# Fitting an antibody to a YlbF family regulator

The surface our binder covers is almost entirely helical, with exposed aromatic and aliphatic side chains among polar and charged ones. It belongs to a YlbF family regulator from Oscillospiraceae, possibly just one domain of the protein.

Here is the target: MSDYIDILLTALEDELFPSLGKDYFLSLQQANDALTALSATLTDQQRALLDSYEDASAAAGSAYQDAYARRAFLLAREVYR

And here is our starting antibody Fv: VH: QVQLQHSGGGLEQPGGSLRISCAASGFTVSNSWMSWVRQAPGKGLQWVSTILGGSSSTHYADSVRGRFTVSRDTSKNMVYLQMNSLRVEDTALYYCVKIEGLDSFWGQGTLVTVSS VL: DIQMTQSPATLSVSPGETVTLSCRASQSVQLFLAWYRHKAGQAPMILVSGASFRASGAPARFSGSGYGTEFTLTITSLQSEDFAVYYCLQFYRLPYTFGQGTKVEVK

Every structure and binding verdict here comes from computation, not experiment. H: and L: mark the binder's heavy and light chains, numbered sequentially along each, and target residues have no prefix. Each variant is built on the best design so far, the incumbent, and compared with it.

## Variant 1

We begin with H:Gly101 to Ala and L:Phe32 to Gly. The glycine only grazes Leu26 and Gln29, while the phenylalanine rests against Phe25, Leu28, Gln29 and Asn32.

Predicted binding is far looser, so the starting design stays. No reliable pose emerges. Removing a well-surrounded ring is the natural suspect, but we cannot separate the replacements.

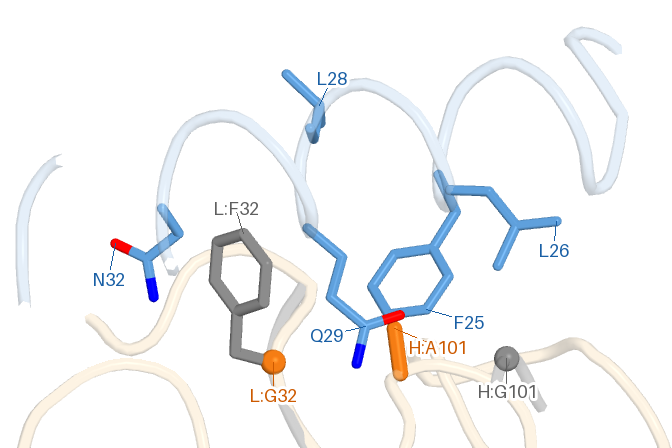
L:Phe32 to Gly and H:Gly101 to Ala, laid onto the earlier pose near Phe25, Leu26 and Asn32, with old side chains gray, new ones orange and target residues blue. Here and below, any dashes link polar atoms that lie close in one sampled model; the description keeps to bonds found in a majority of the models.

## Variant 2

Next come H:His59 to Val and H:Gly101 to Lys. The histidine brushes Ala40, and the glycine brushes Leu26 and Gln29.

Against the incumbent, this pair likely wins on binding, and we keep both. The valine packs against Ala40 and the lysine against Leu26. Elsewhere, L:Arg93 trades its hydrogen bond to Asn32 for a salt bridge with Asp51, and the L:Phe91 backbone bonds to Asn32. Closer packing may help, though this comparison credits neither replacement alone.

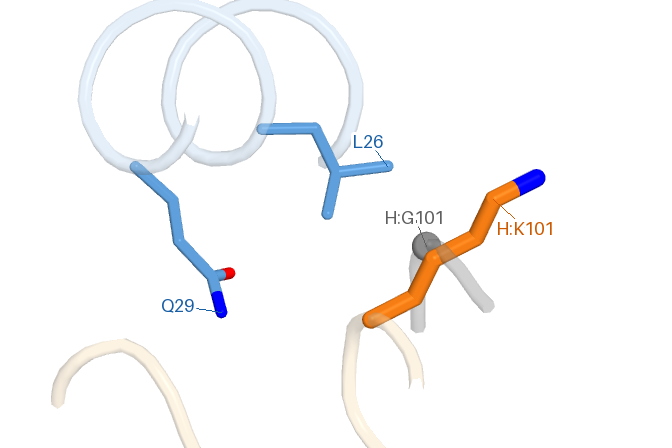
H:Gly101 to Lys, with Leu26 and Gln29.

## Variant 3

Now take L:Leu31 to Val, in CDR-L1, where the leucine touches Phe17 and Phe25.

If I had to sum up the prediction in a word, it'd be neutral, so the leucine stays. Valine reaches both rings too, suggesting that either aliphatic side chain suffices.

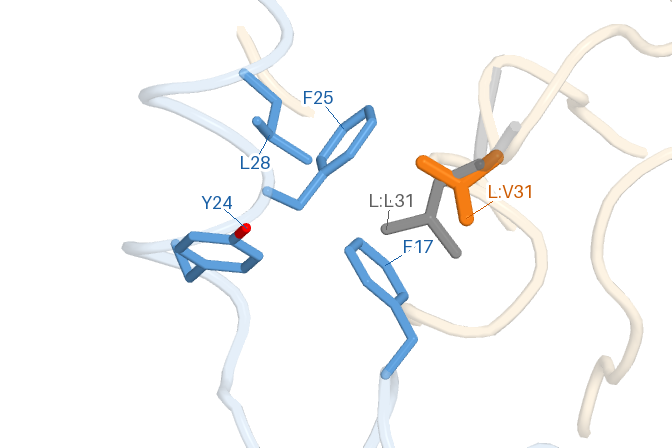
L:Leu31 to Val, among Phe17, Tyr24, Phe25 and Leu28.

## Variant 4

In CDR-L2 we try L:Ser52 to Tyr. The serine contacts Pro18.

With tyrosine in place, the target is predicted to be engaged better, and this becomes the incumbent. The new side chain lies against Asp14, Phe17 and Pro18 and hydrogen-bonds to Asp14. Tyrosine plausibly suits this mixed patch by offering a ring to the nonpolar residues and a hydroxyl to the carboxylate.

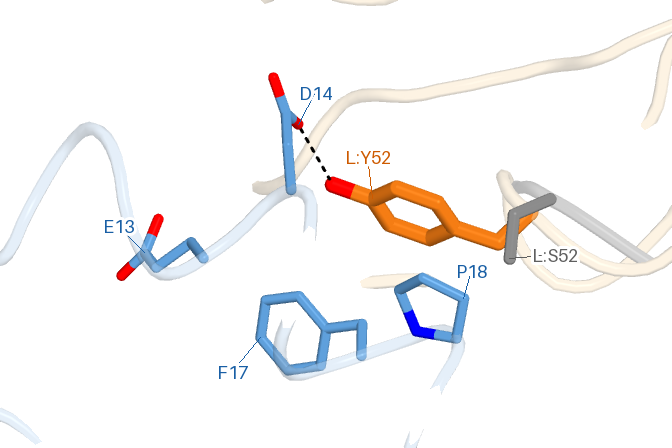
L:Ser52 to Tyr, beside Glu13, Asp14, Phe17 and Pro18.

## Variant 5

Here we have L:Phe32 to Ile and L:Phe53 to Leu. The first ring sits among Phe25, Leu28, Gln29 and Asn32, and the second covers Pro18, Gly21, Lys22 and Phe25.

Binding is likely looser, and we drop the pair. Isoleucine loses Phe25 and Gln29, while leucine loses Pro18 and Gly21. Both are still hydrophobic, so the problem may be size and shape.

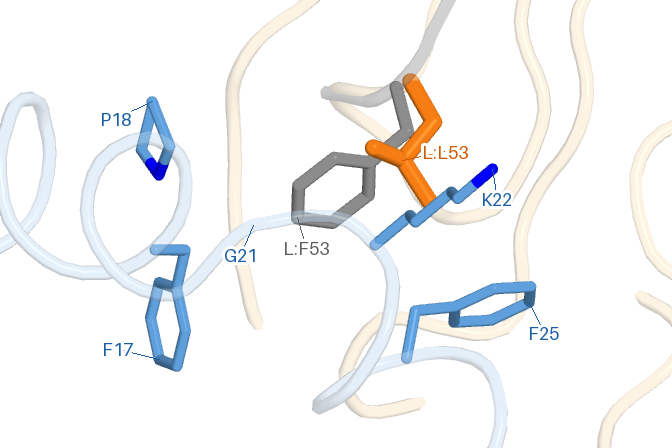
L:Phe53 to Leu, near Pro18, Gly21, Lys22 and Phe25.

## Variant 6

Consider L:Phe32 to Tyr with L:Arg93 to Leu. The ring lies by Phe25, and the arginine, in CDR-L3, forms salt bridges with Asp51 and Asp55.

This variant likely loses heavily to the incumbent and is discarded. Tyrosine keeps most of the ring's contacts and hydrogen-bonds to the Leu28 backbone, but leucine finds no stable partner. I suspect the missing charge, since a hydrocarbon cannot pair with carboxylates.

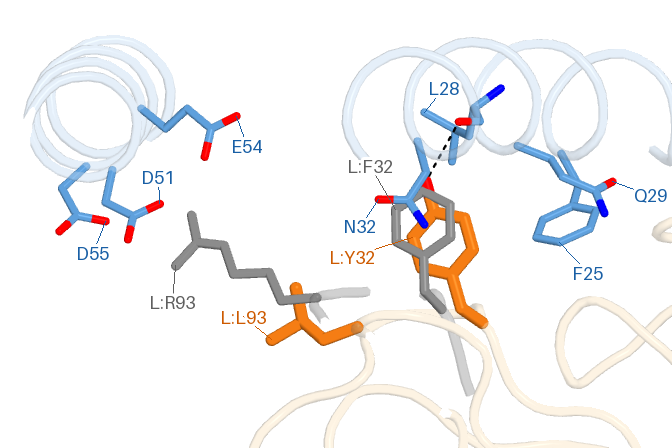
L:Phe32 to Tyr and L:Arg93 to Leu, with Phe25, Leu28, Asp51 and Asp55.

## Variant 7

We turn to L:Phe32 to Leu and L:Phe91 to Leu. Both rings touch Phe25, and the L:Phe91 backbone bonds to Asn32.

The prediction, in a word, is worse, so both rings stay. L:Leu32 lets go of Leu28, and L:Leu91 merely skims Asn32. H:Lys101 gains a salt bridge with Asp33, apparently too little to offset the thinner packing around Phe25.

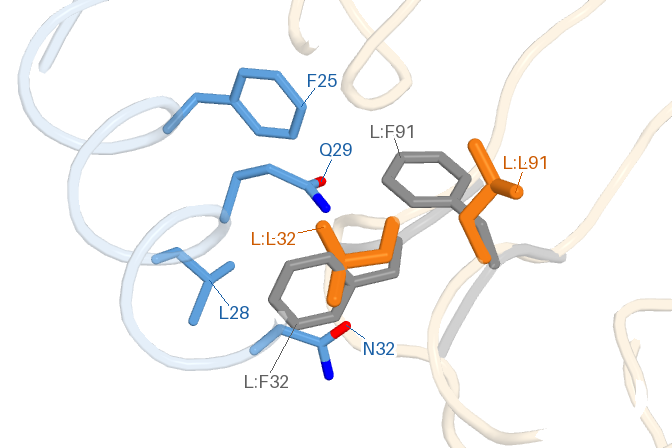
L:Phe32 to Leu and L:Phe91 to Leu, around Phe25, Leu28 and Asn32.

## Variant 8

L:Phe32 to Tyr returns, now with L:Tyr92 to Ala. The phenylalanine has its usual neighbors around Phe25, and L:Tyr92 bonds to Asn32 through its backbone.

The target is modelled as engaged about equally well, and the incumbent stands. L:Tyr32 again bonds to the Leu28 backbone, while alanine only grazes Asn32. Tyrosine thus seems tolerable, which points toward the arginine replacement in variant 6. Yet L:Arg93 loses its Asp51 salt bridge here without evident cost, so that particular pairing may be dispensable.

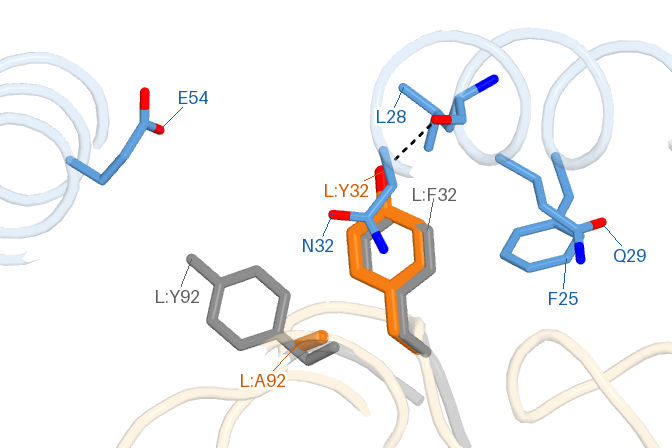
L:Phe32 to Tyr and L:Tyr92 to Ala, near Phe25, Leu28 and Asn32.

## Variant 9

H:Val59 to His restores the original CDR-H2 residue, where valine has been resting on Ala40.

Binding is predicted to loosen, so we keep valine, now with evidence that it contributes on its own. Histidine also contacts Ala40, but L:Phe91 loses its bond to Asn32, and L:Arg93 shifts toward Asn32, losing some contact with Asp51. Perhaps the compact valine lets the whole Fv seat better.

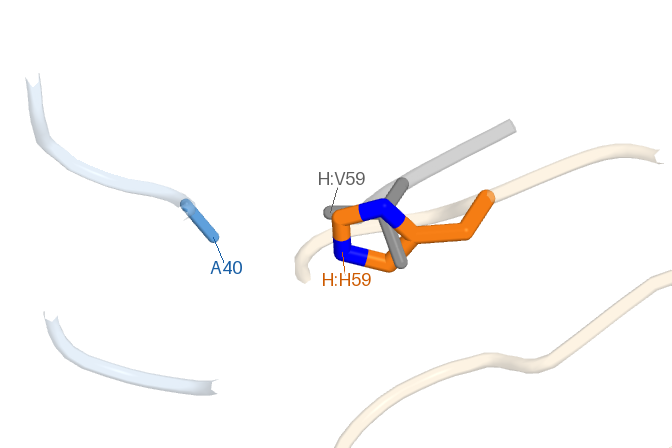
H:Val59 to His, opposite Ala40.

## Variant 10

Now we try L:Arg54 to Pro, where the arginine scarcely reaches Lys22.

Against the incumbent, this likely ties, and we leave it behind. Proline makes no lasting contact, and there was probably little to lose at this edge of the interface.

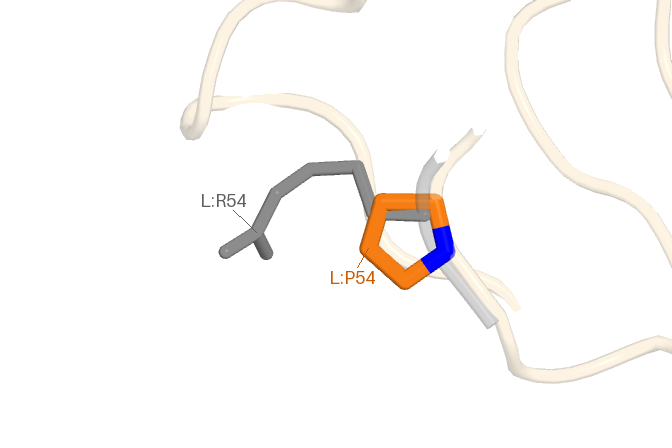
L:Arg54 to Pro, with no target residue close enough to draw.

## Variant 11

Next is L:Tyr96 to Arg, in CDR-L3. The tyrosine lightly touches Thr36.

My one-word summary of the prediction is worse, so tyrosine stays. Arginine finds no steady target partner, and the L:Tyr92 backbone loses its bond to Asn32. The ring may support the loop's shape, which its direct contacts would not reveal.

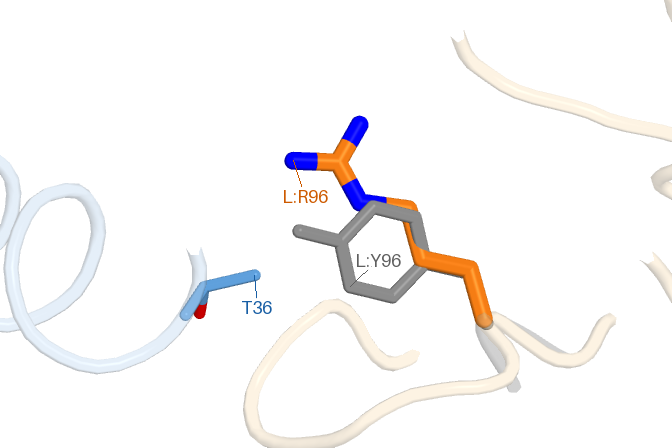
L:Tyr96 to Arg, near Thr36.

## Variant 12

Take L:Phe53 to Asn with L:Tyr92 to Trp. The phenylalanine spans Pro18, Gly21, Lys22 and Phe25, and the tyrosine's backbone bonds to Asn32.

With these in place, the target is predicted to be engaged less well, and neither is kept. Asparagine retains only Lys22, while tryptophan packs against Asn32 without the hydrogen bond. A small amide is probably a poor cover for Pro18 and Phe25, though either replacement could contribute.

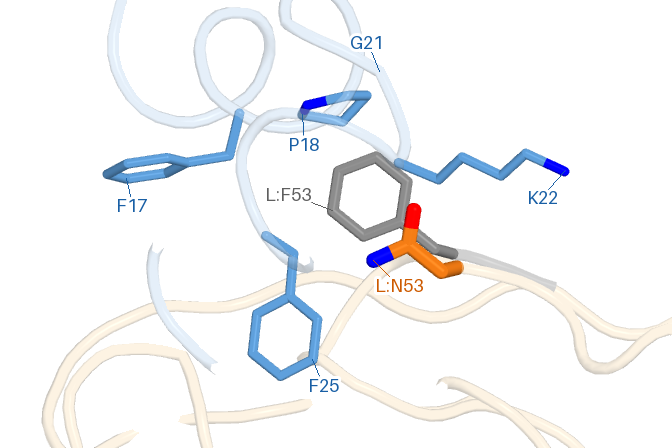
L:Phe53 to Asn, near Pro18, Gly21, Lys22 and Phe25.

## Variant 13

Here the replacements are L:Gln27 to Asn and L:Leu94 to Ile. The glutamine has no stable target contact, and the leucine leans on Thr36.

Binding is likely tighter, giving us a new incumbent. Asparagine also stays clear of the target, while isoleucine packs against Arg47 instead of Thr36. That new contact is the more plausible cause, but neither replacement is tested alone.

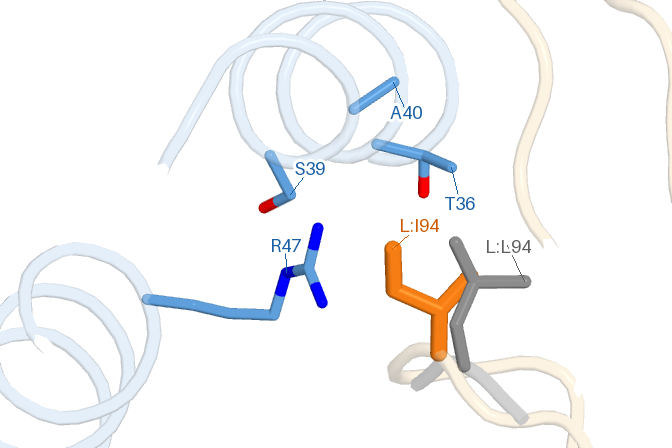
L:Leu94 to Ile, with Thr36, Ser39, Ala40 and Arg47.

## Variant 14

We come to L:Tyr92 to Arg, at the position whose backbone bonds to Asn32.

This likely ties with the incumbent, so we retain tyrosine. Arginine preserves the bond and adds a salt bridge with Asp55, while L:Arg93 gains one with Glu54. Exposed ion pairs may barely repay the cost of displacing water.

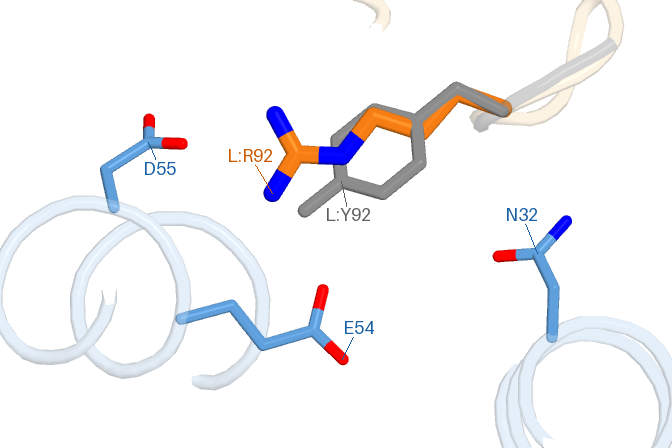
L:Tyr92 to Arg, with Asn32, Glu54 and Asp55.

## Variant 15

In CDR-H3 we try H:Lys101 to Ile. The lysine lies against Leu26.

In a word, the predicted binding is worse, and lysine stays. Isoleucine touches both Leu26 and Gln29, but neighboring H:Leu102 loses Leu26. Branching close to the backbone may disturb this loop in a way that flexible lysine avoids.

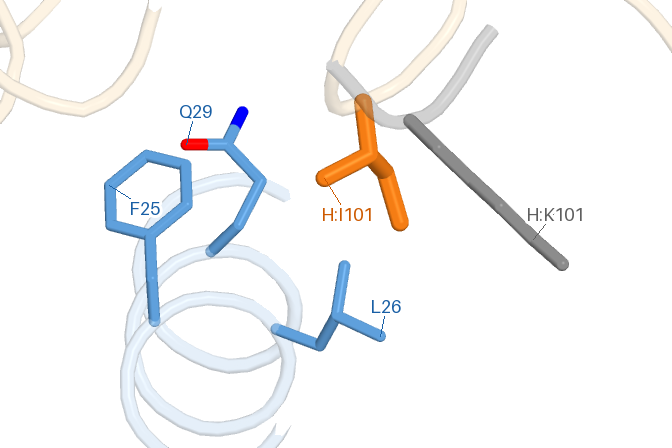
H:Lys101 to Ile, beside Phe25, Leu26 and Gln29.

## Variant 16

Now we combine L:Phe32 to Leu and L:Phe53 to Glu. Both rings contact Phe25, the first also reaching Gln29 and the second Pro18.

The target is predicted to be engaged far worse, and the incumbent holds. Leucine loses Gln29, and glutamate touches only Lys22. Putting a carboxylate beside a largely nonpolar patch probably compounds the loss of both rings.

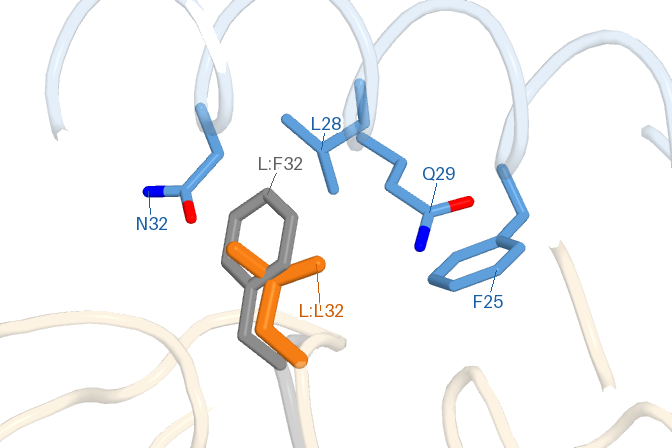
L:Phe32 to Leu, among Phe25, Leu28, Gln29 and Asn32.

## What this target wants

Our best design is variant 13, carrying H:Val59, H:Lys101, L:Asn27, L:Tyr52 and L:Ile94. It has a confidently modelled interface and is predicted to bind far better than the starting design.

Its sequence is: VH: QVQLQHSGGGLEQPGGSLRISCAASGFTVSNSWMSWVRQAPGKGLQWVSTILGGSSSTVYADSVRGRFTVSRDTSKNMVYLQMNSLRVEDTALYYCVKIEKLDSFWGQGTLVTVSS VL: DIQMTQSPATLSVSPGETVTLSCRASNSVQLFLAWYRHKAGQAPMILVSGAYFRASGAPARFSGSGYGTEFTLTITSLQSEDFAVYYCLQFYRIPYTFGQGTKVEVK

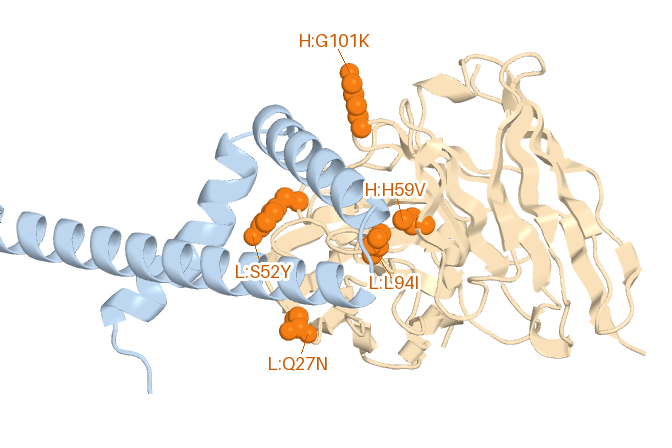
The whole final complex, target pale blue and binder pale orange, with side chains that differ from the start as orange spheres.

The predictions favor an aromatic cluster around Phe25, built from L:Phe32, L:Phe53 and L:Phe91 and flanked by aliphatic L:Leu31 and H:Leu102. Every variant that gives up one of those rings fares worse, although always with a second replacement present. Tyrosine at L:52 extends the cover to Asp14, Phe17 and Pro18.

Along the rest of the surface, they favor lysine over isoleucine at H:101, compact valine at H:59 against Ala40, and probably isoleucine at L:94 against Arg47. They support keeping the backbone hydrogen bonds to Asn32 and a positive L:Arg93 facing Asp51 and Asp55. H:Trp33 and H:Leu52 also pack against the target, and H:Arg65 pairs with Asp44, but these remain untested.

The predictions argue against shrinking or charging the aromatic cluster, and against arginine at L:96. Extra salt bridges alone bring no predicted gain, so the better bet is to cover the nonpolar patches with side chains of the right shape.